Q: What is the target, and where does the binder sit?

A: It is a HEPN domain-containing protein, possibly just one domain of it. The site spans several helices and adjoining loops, with many aromatic side chains.

Q: Here is the target: MIKIEIAEHINQYEYNEKVIEWCQSSEFPYYDWVIIITFYSALHKIDCCLHQIGLTDRDITSFRNEAKYGHQARNYEVMLNFKEIKQDYITLYTECRKLRYDQYKLNDISKEDLESFINIWYNKIKPFSLSKRSNSSKEIKRRRYKRKI

And the starting minibinder: MSLEEQREEAKRQAREIVKDSLTEEEIQLVLGVIDLQYDVLADPDSVYEKAGQLNFAQIILNNLQAYMARVRARRNQ

Folding the sequences together gives this model.
């Protein structure tokens, strides 16, 4: 069943990337929407990787013992398990979150802001893969056991 | 009206807005933008604290209308 969830995440981030490419090539002017779409592409890539090391959707979105939920729970797992890209992912999350809570008018986000978001942070996550899954799975299982106690 | 019913109606109206200006491939990508925005609303991790989520379809369609007006104006110059 993890394979089914992984395939769904793969399908989704590939779809998001096609939409992002169209938005850039067509000069679609709602750059805040494109940034949000881009963040969720990274999120699906990350969830695929977290599933590969044995975490379920519930494990990714909930910490029973620490009262962390949703994005905070996922951010914690990324910080623990994916040190190579953790800073880039957290920055994507933080910048995307600012847009979701910002009460300013649309169009404060420039084309250059979108290009920086993609080129500086997203493009480091896009090629990320787990070539050493077996070692990561052992380490994750030990940490989860300690947390549940 | 369920969130999935809202999504499908928004996609139907969006197609009507763009069908005379965009290719079928481009139309499918516009519908993709709408799908991805509705996926944000359906995400249990998503945080929208105001009734703005209740007006989401109208916001999307208004923005698309404005965008298409600019596209058409540029083509007529």
């Amino acid at each position: 069943m993890i394979k089914i969830e992984i395939a769904e995440h793969i399908n989704q981030y590939e779809y998001n990337e096609k939409v992002i490419e169209w938005c850039q090539s067509s000069e679609f002017p709602y750059y805040d929407w494109v940034i949000i779409i881009t963040f969720y592409s990274a999120l699906h890539k990350i969830d695929c990787c977290l599933h590969q090391i044995g975490l379920t959707d519930r494990d990714i979105t909930s910490f029973r013992n620490e009262a962390k939920y949703g994005h905070q729970a996922r951010n914690y797992e990324v910080m623990l398990n994916f040190k190579e890209i953790k800073q880039d992912y957290i920055t994507l999350y933080t910048e995307c979150r600012k847009l979701r809570y910002d009460q300013y008018k649309l169009n404060d986000i420039s084309k250059e802001d979108l290009e920086s978001f993609i080129n500086i942070w997203y493009n480091k996550i896009k090629p990320f893969s787990l070539s050493k899954r077996s070692n990561s799975s052992k380490e994750i299982k030990r940490r989860r056991y300690k947390r549940k106690i | 009206m369920s969130l999935e019913e809202q999504r499908e109606e928004a996609k139907r109206q969006a197609r009507e807005i763009v069908k005379d200006s965009l290719t079928e491939e481009e139309i499918q990508l516009v519908l993709g933008v709408i799908d991805l925005q509705y996926d944000v609303l359906a995400d249990p991790d998503s945080v929208y604290e105001k009734a703005g989520q209740l007006n989401f379809a109208q916001i999307i369609l208004n923005n698309l209308q404005a965008y298409m007006a600019r596209v058409r104006a540029r083509r007529n110059q």

How are mutations compared?

A: Each step mutates the parent sequence, meaning the best design so far. All structures and effects on binding are computed, not measured.

Q: What does L29->I do to the binder?

A: It underperforms in silico. The leucine rests against target K18, V19 and W22, while the variant has no reliable pose. Isoleucine branches nearer the backbone, which may suit that surface less well.

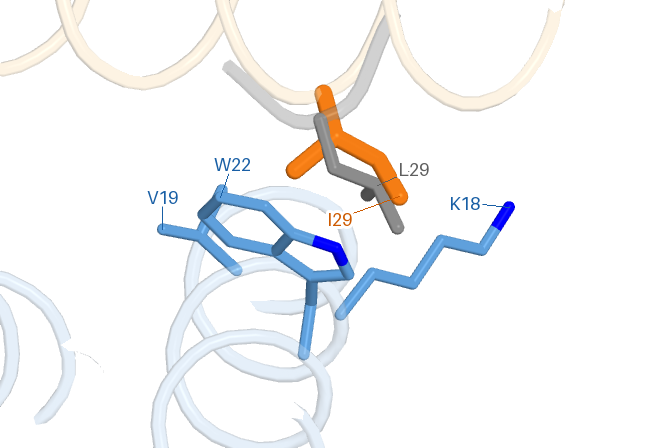
Binder L29->I by target K18, V19 and W22, with the old side chain gray, the new one orange and target residues blue, as in all close-ups. Dashes in these pictures mark polar contacts in a single prediction; only those that persist from model to model count as bonds in the text.

Q: And V47->L?

A: This also underperforms the parent sequence in silico. The valine has no consistent target contact and the variant cannot be placed confidently, so contacts offer no explanation.

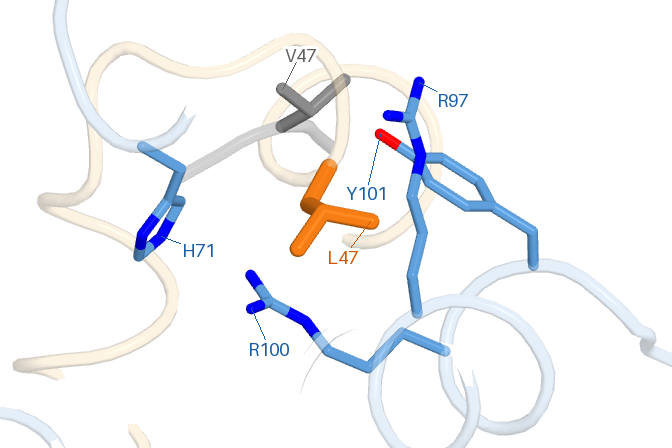
Binder V47->L near target H71, R97, R100 and Y101.

Q: What about L36->F?

A: In silico, it underperforms. The leucine lies against target N16, V19 and I37. The variant's pose is uncertain, but a rigid ring may fit poorly there.

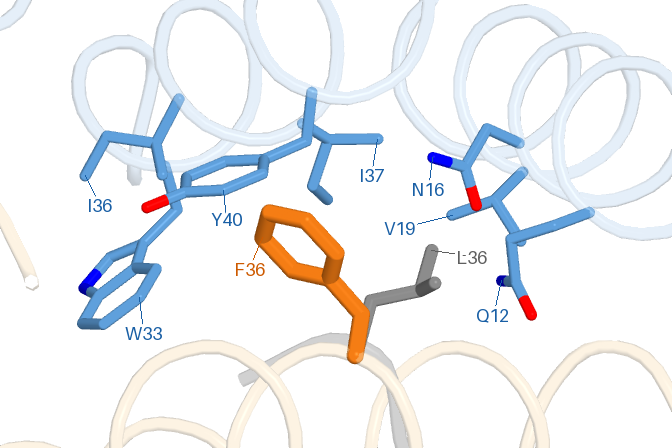
Binder L36->F near target N16, V19, I37 and Y40.

Q: How does Q37->K + D39->N fare?

A: The pair underperforms in silico, with no dependable pose. Binder Q37 leans on target W33, and binder D39 has no stable partner. Both mutations make the binder more positive, but their effects cannot be separated.

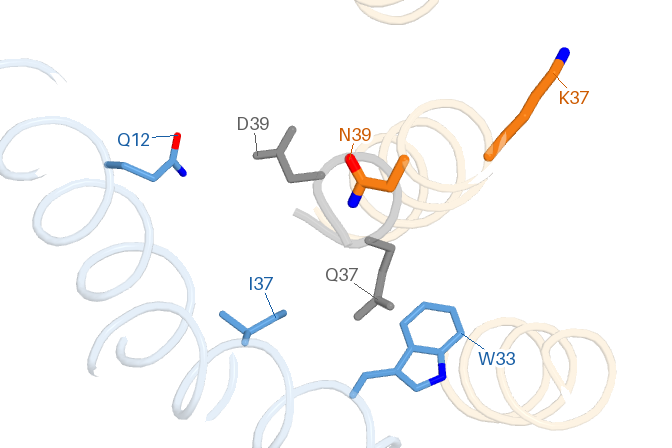
Binder Q37->K + D39->N overlaid on the parent's pose, with target Q12, W33 and I37.

Q: D39->E + N63->L?

A: That variant underperforms in silico, and its placement is unresolved. Binder N63 touches target Y30 and W33 and has a backbone hydrogen bond to Y30. Leucine removes a polar amide there, though the lengthened acid at binder 39 could also matter.

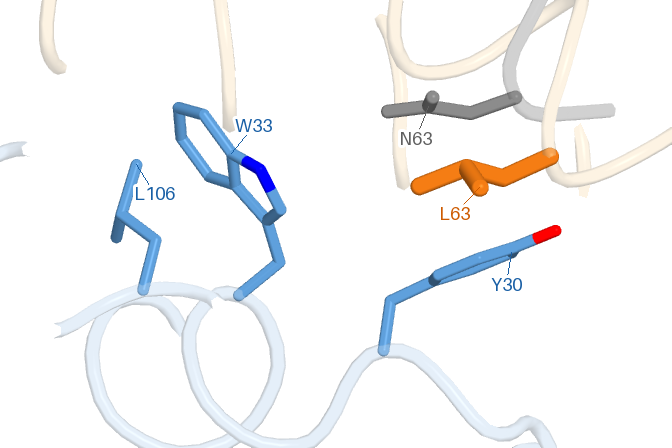
Binder N63->L near target Y30, W33 and L106.

Q: What if the step is N63->L + R70->V?

A: Again it underperforms in silico, without a settled pose. Binder R70 only grazes target P29 and Y30. The recurring N63->L is a plausible cause, but it is never tested alone.

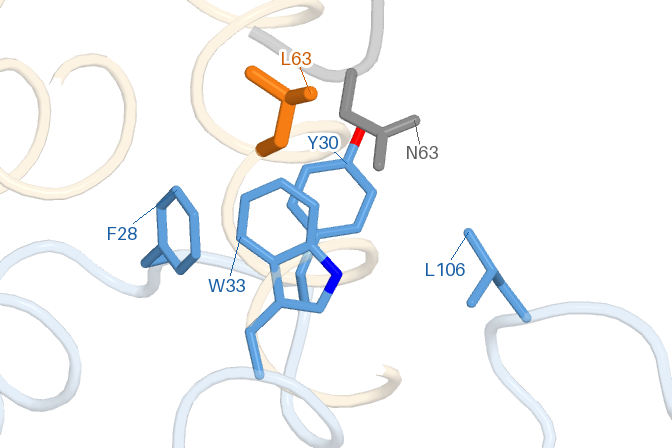
Binder N63->L overlaid on the parent's pose, with target F28, Y30, W33 and L106.

Q: What comes of A66->L?

A: The parent sequence outperforms it in silico. The alanine just brushes target Y30, and the larger leucine yields no trustworthy pose, perhaps for lack of room.

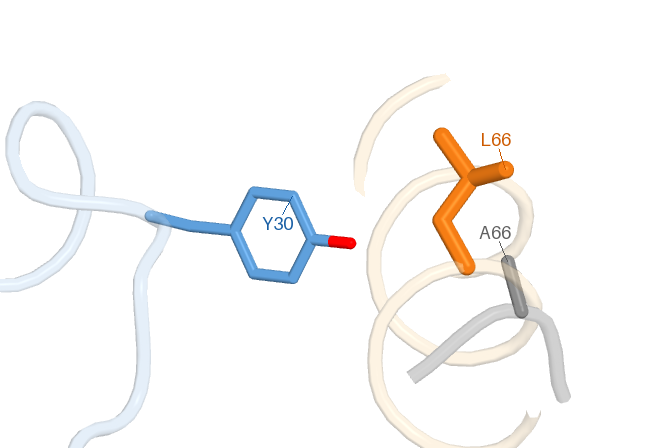
Binder A66->L beside target Y30.

Q: And I60->V?

A: Valine underperforms in silico, leaving the pose in doubt. The isoleucine presses on target W33, and a side chain one carbon shorter may cover that ring less well.

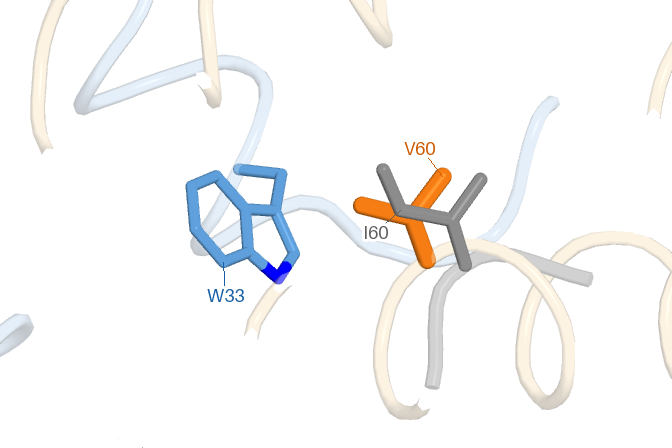
Binder I60->V beside target W33.

Q: How about D43->K + N63->D?

A: Together they underperform in silico, and no clear pose emerges. One reverses the charge of a residue that hydrogen-bonds to target Y40. The other puts an acid against target Y30 and W33. Either could be costly.

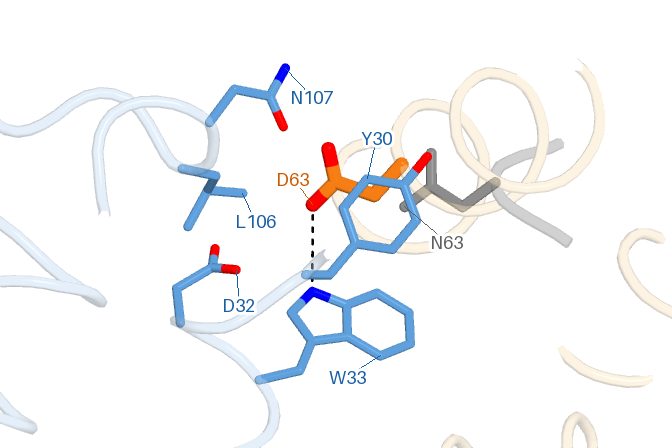
Binder N63->D near target Y30, D32, W33 and L106.

Q: What does V33->R do?

A: It underperforms in silico. The valine sits on target W33 and I37, whereas the arginine variant has no convincing placement. Burying a charge in that hydrophobic patch is probably unfavorable.

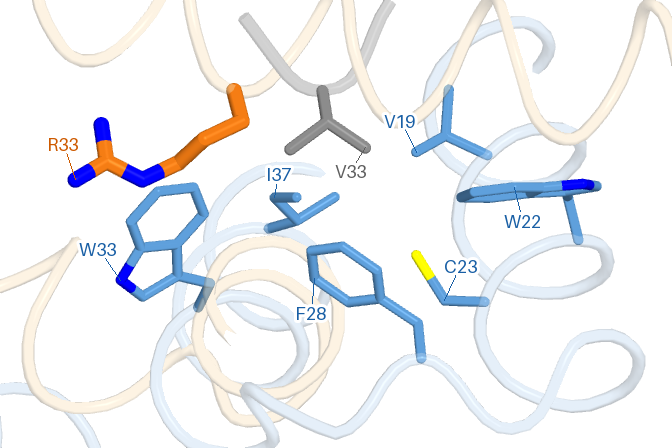
Binder V33->R overlaid on the parent's pose, with target V19, F28, W33 and I37.

Q: And D39->M + S46->K?

A: In silico, this combination underperforms, with an uncertain pose. Binder D39 has no lasting contact, and binder S46 only skims target Y40 and R100. Lysine might repel that arginine, but the contacts settle little.

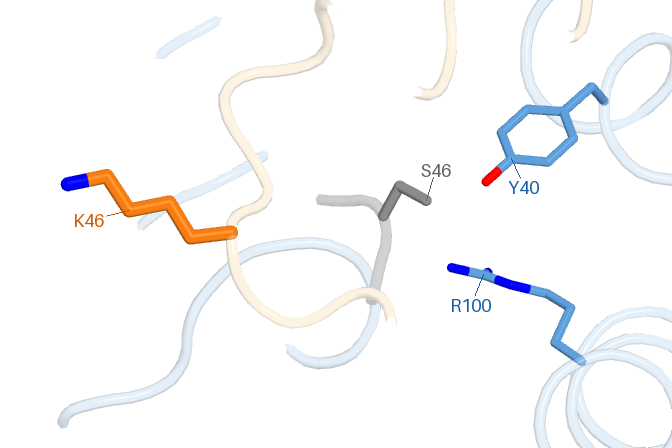
Binder S46->K overlaid on the parent's pose, with target Y40 and R100.

Q: What about L36->F + V40->K?

A: It underperforms in silico and gives no firm pose. The phenylalanine already underperforms alone, so this says little about replacing binder V40, which rests on target Y40.

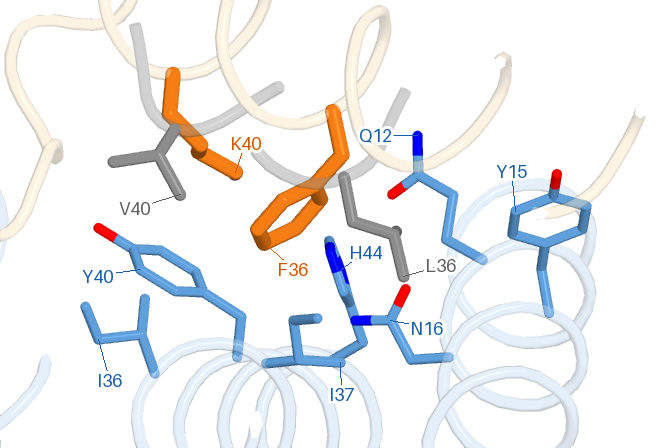
Binder L36->F + V40->K near target Y15, N16, I37 and Y40.

Q: V40->E + R70->E?

A: The double mutant underperforms in silico, its placement unclear. One acid replaces the hydrophobic contact with target Y40, and the other reverses a charge near target P29 and Y30. Their shares are unknown.

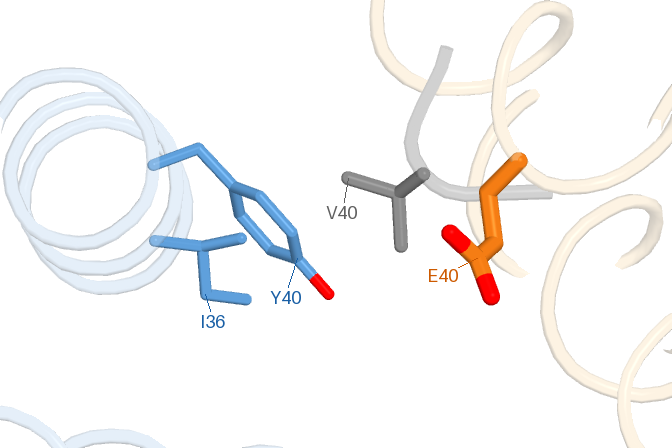
Binder V40->E overlaid on the parent's pose, with target I36 and Y40.

Q: How does V33->L + Y67->W fare?

A: It outperforms the parent sequence by a wide margin in silico and takes its place. Binder L33 keeps the contact with target W33 and reaches target V19 and F28, in place of target I37. Binder W67 gives up the tyrosine's hydrogen bond to the backbone of target S26, but retains target F28, P29 and Y30 and adds W22.

Elsewhere, binder V40 gains target I36, binder V47 gains target C96, and binder D45 forms a backbone hydrogen bond with target H71. The larger hydrophobic side chains probably fill the aromatic patch better, though neither can be credited alone.

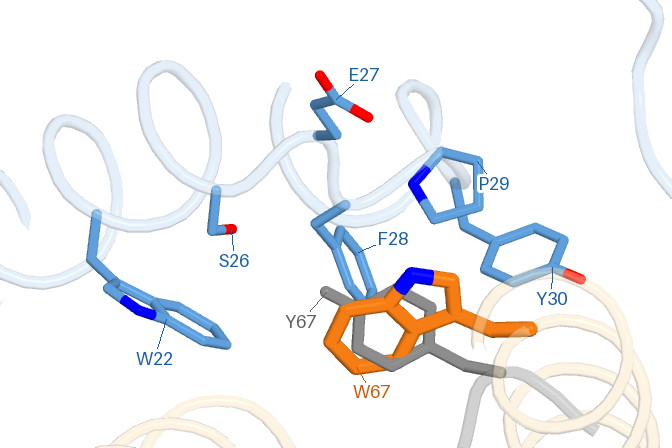
Binder Y67->W near target W22, S26, F28, P29 and Y30.

Q: On that parent sequence, what does Y48->T + W67->F do?

A: It underperforms in silico. Binder Y48 lies against target I36 and Y101, while threonine meets target L99 instead. Binder F67 keeps target W22, F28 and P29 but trades Y30 for S26, and binder V47 loses target R97. Shrinking either aromatic side chain may weaken the packing.

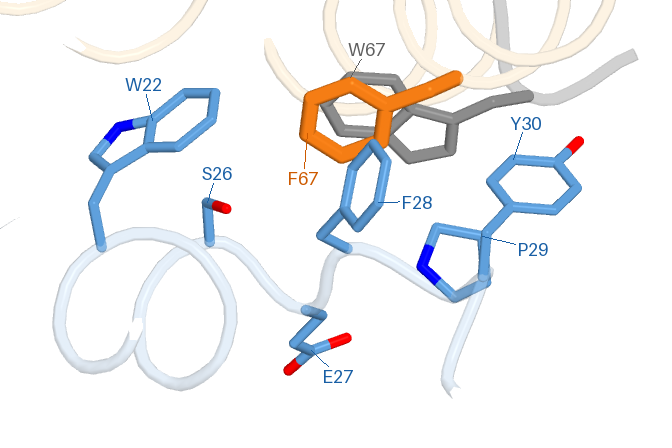
Binder W67->F near target W22, S26, F28, P29 and Y30.

Q: And D45->K + Y48->E?

A: This pair underperforms heavily in silico. Binder D45 touches target G70 and H71, hydrogen-bonding with the latter, whereas lysine meets target T61. Binder E48 swaps the tyrosine's packing for a salt bridge with target R97. Binder L33 gains target C23, but binder V40 loses target I36 and binder V47 loses target C96 and R97. The gains apparently cannot offset the losses.

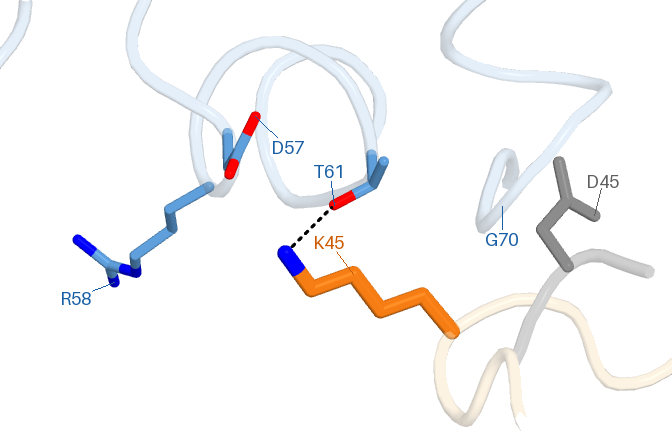
Binder D45->K, with the old binder overlaid on the new pose, near target D57, R58, T61 and G70.

Q: What about L29->F + N63->D?

A: In silico it underperforms by a long way, with no credible pose. In the parent sequence, binder L29 touches target W22, and binder N63 still engages target Y30 and W33. N63->D also appears in an earlier underperformer, so the ring at binder 29 need not be responsible.

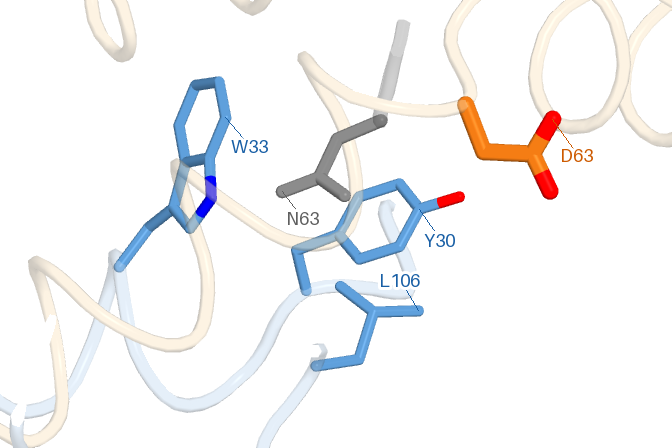
Binder N63->D overlaid on the parent's pose, with target Y30, W33 and L106.

Q: And L29->Y?

A: Tyrosine outperforms in silico and is carried forward. Where leucine touches target W22, it also reaches target Y15 and V19, and the pose shifts. Binder E26 gains a hydrogen bond to target W22, binder I34 meets target W33, and binder L36 exchanges target Y15 and N16 for Y40. Binder L33 loses target F28. The broader ring may span this surface better, although the shift could contribute too.

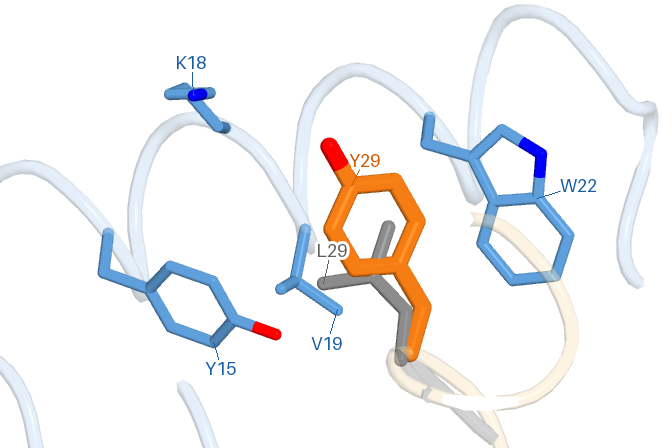
Binder L29->Y, with the old binder overlaid on the new pose, near target Y15, K18, V19 and W22.

Q: Which design is best overall?

A: The one carrying L29->Y + V33->L + Y67->W. It far outperforms the starting design in silico, and its predicted interface is confident.

Its sequence is: MSLEEQREEAKRQAREIVKDSLTEEEIQYVLGLIDLQYDVLADPDSVYEKAGQLNFAQIILNNLQAWMARVRARRNQ

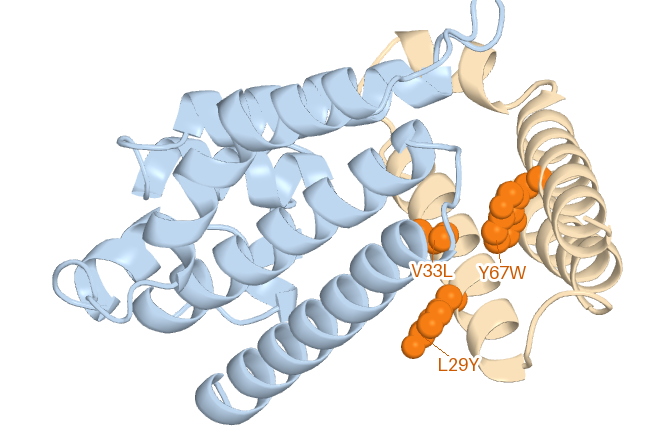
The final complex, with the target pale blue, the binder pale orange and side chains that differ from the start as orange spheres.

Q: What does this target want from a binder?

A: The predictions favor broad hydrophobic coverage of its aromatic patch. That means binder Y29 on target Y15, V19 and W22, binder L33 on target V19, W33 and I37, and binder W67 on target W22, F28, P29 and Y30. They also favor keeping binder I60 on target W33 and binder L36 on target I37 and Y40.

Other positions look worth preserving, on evidence from paired mutations only. The neutral amide of binder N63 lies against target Y30 and W33, binder V40 meets target Y40, and binder Y48 meets target Y101. Acids suit the binder's loop in the final model, where D43 hydrogen-bonds to target Y93 and D45 forms a salt bridge with target R97.

The predictions disfavor isoleucine at binder 29, arginine at 33, phenylalanine at 36, valine at 60 and leucine at 47 or 66, so extra bulk helps only in certain places. More tentatively, they argue against reversing the loop's charges or trading aromatic packing for a salt bridge.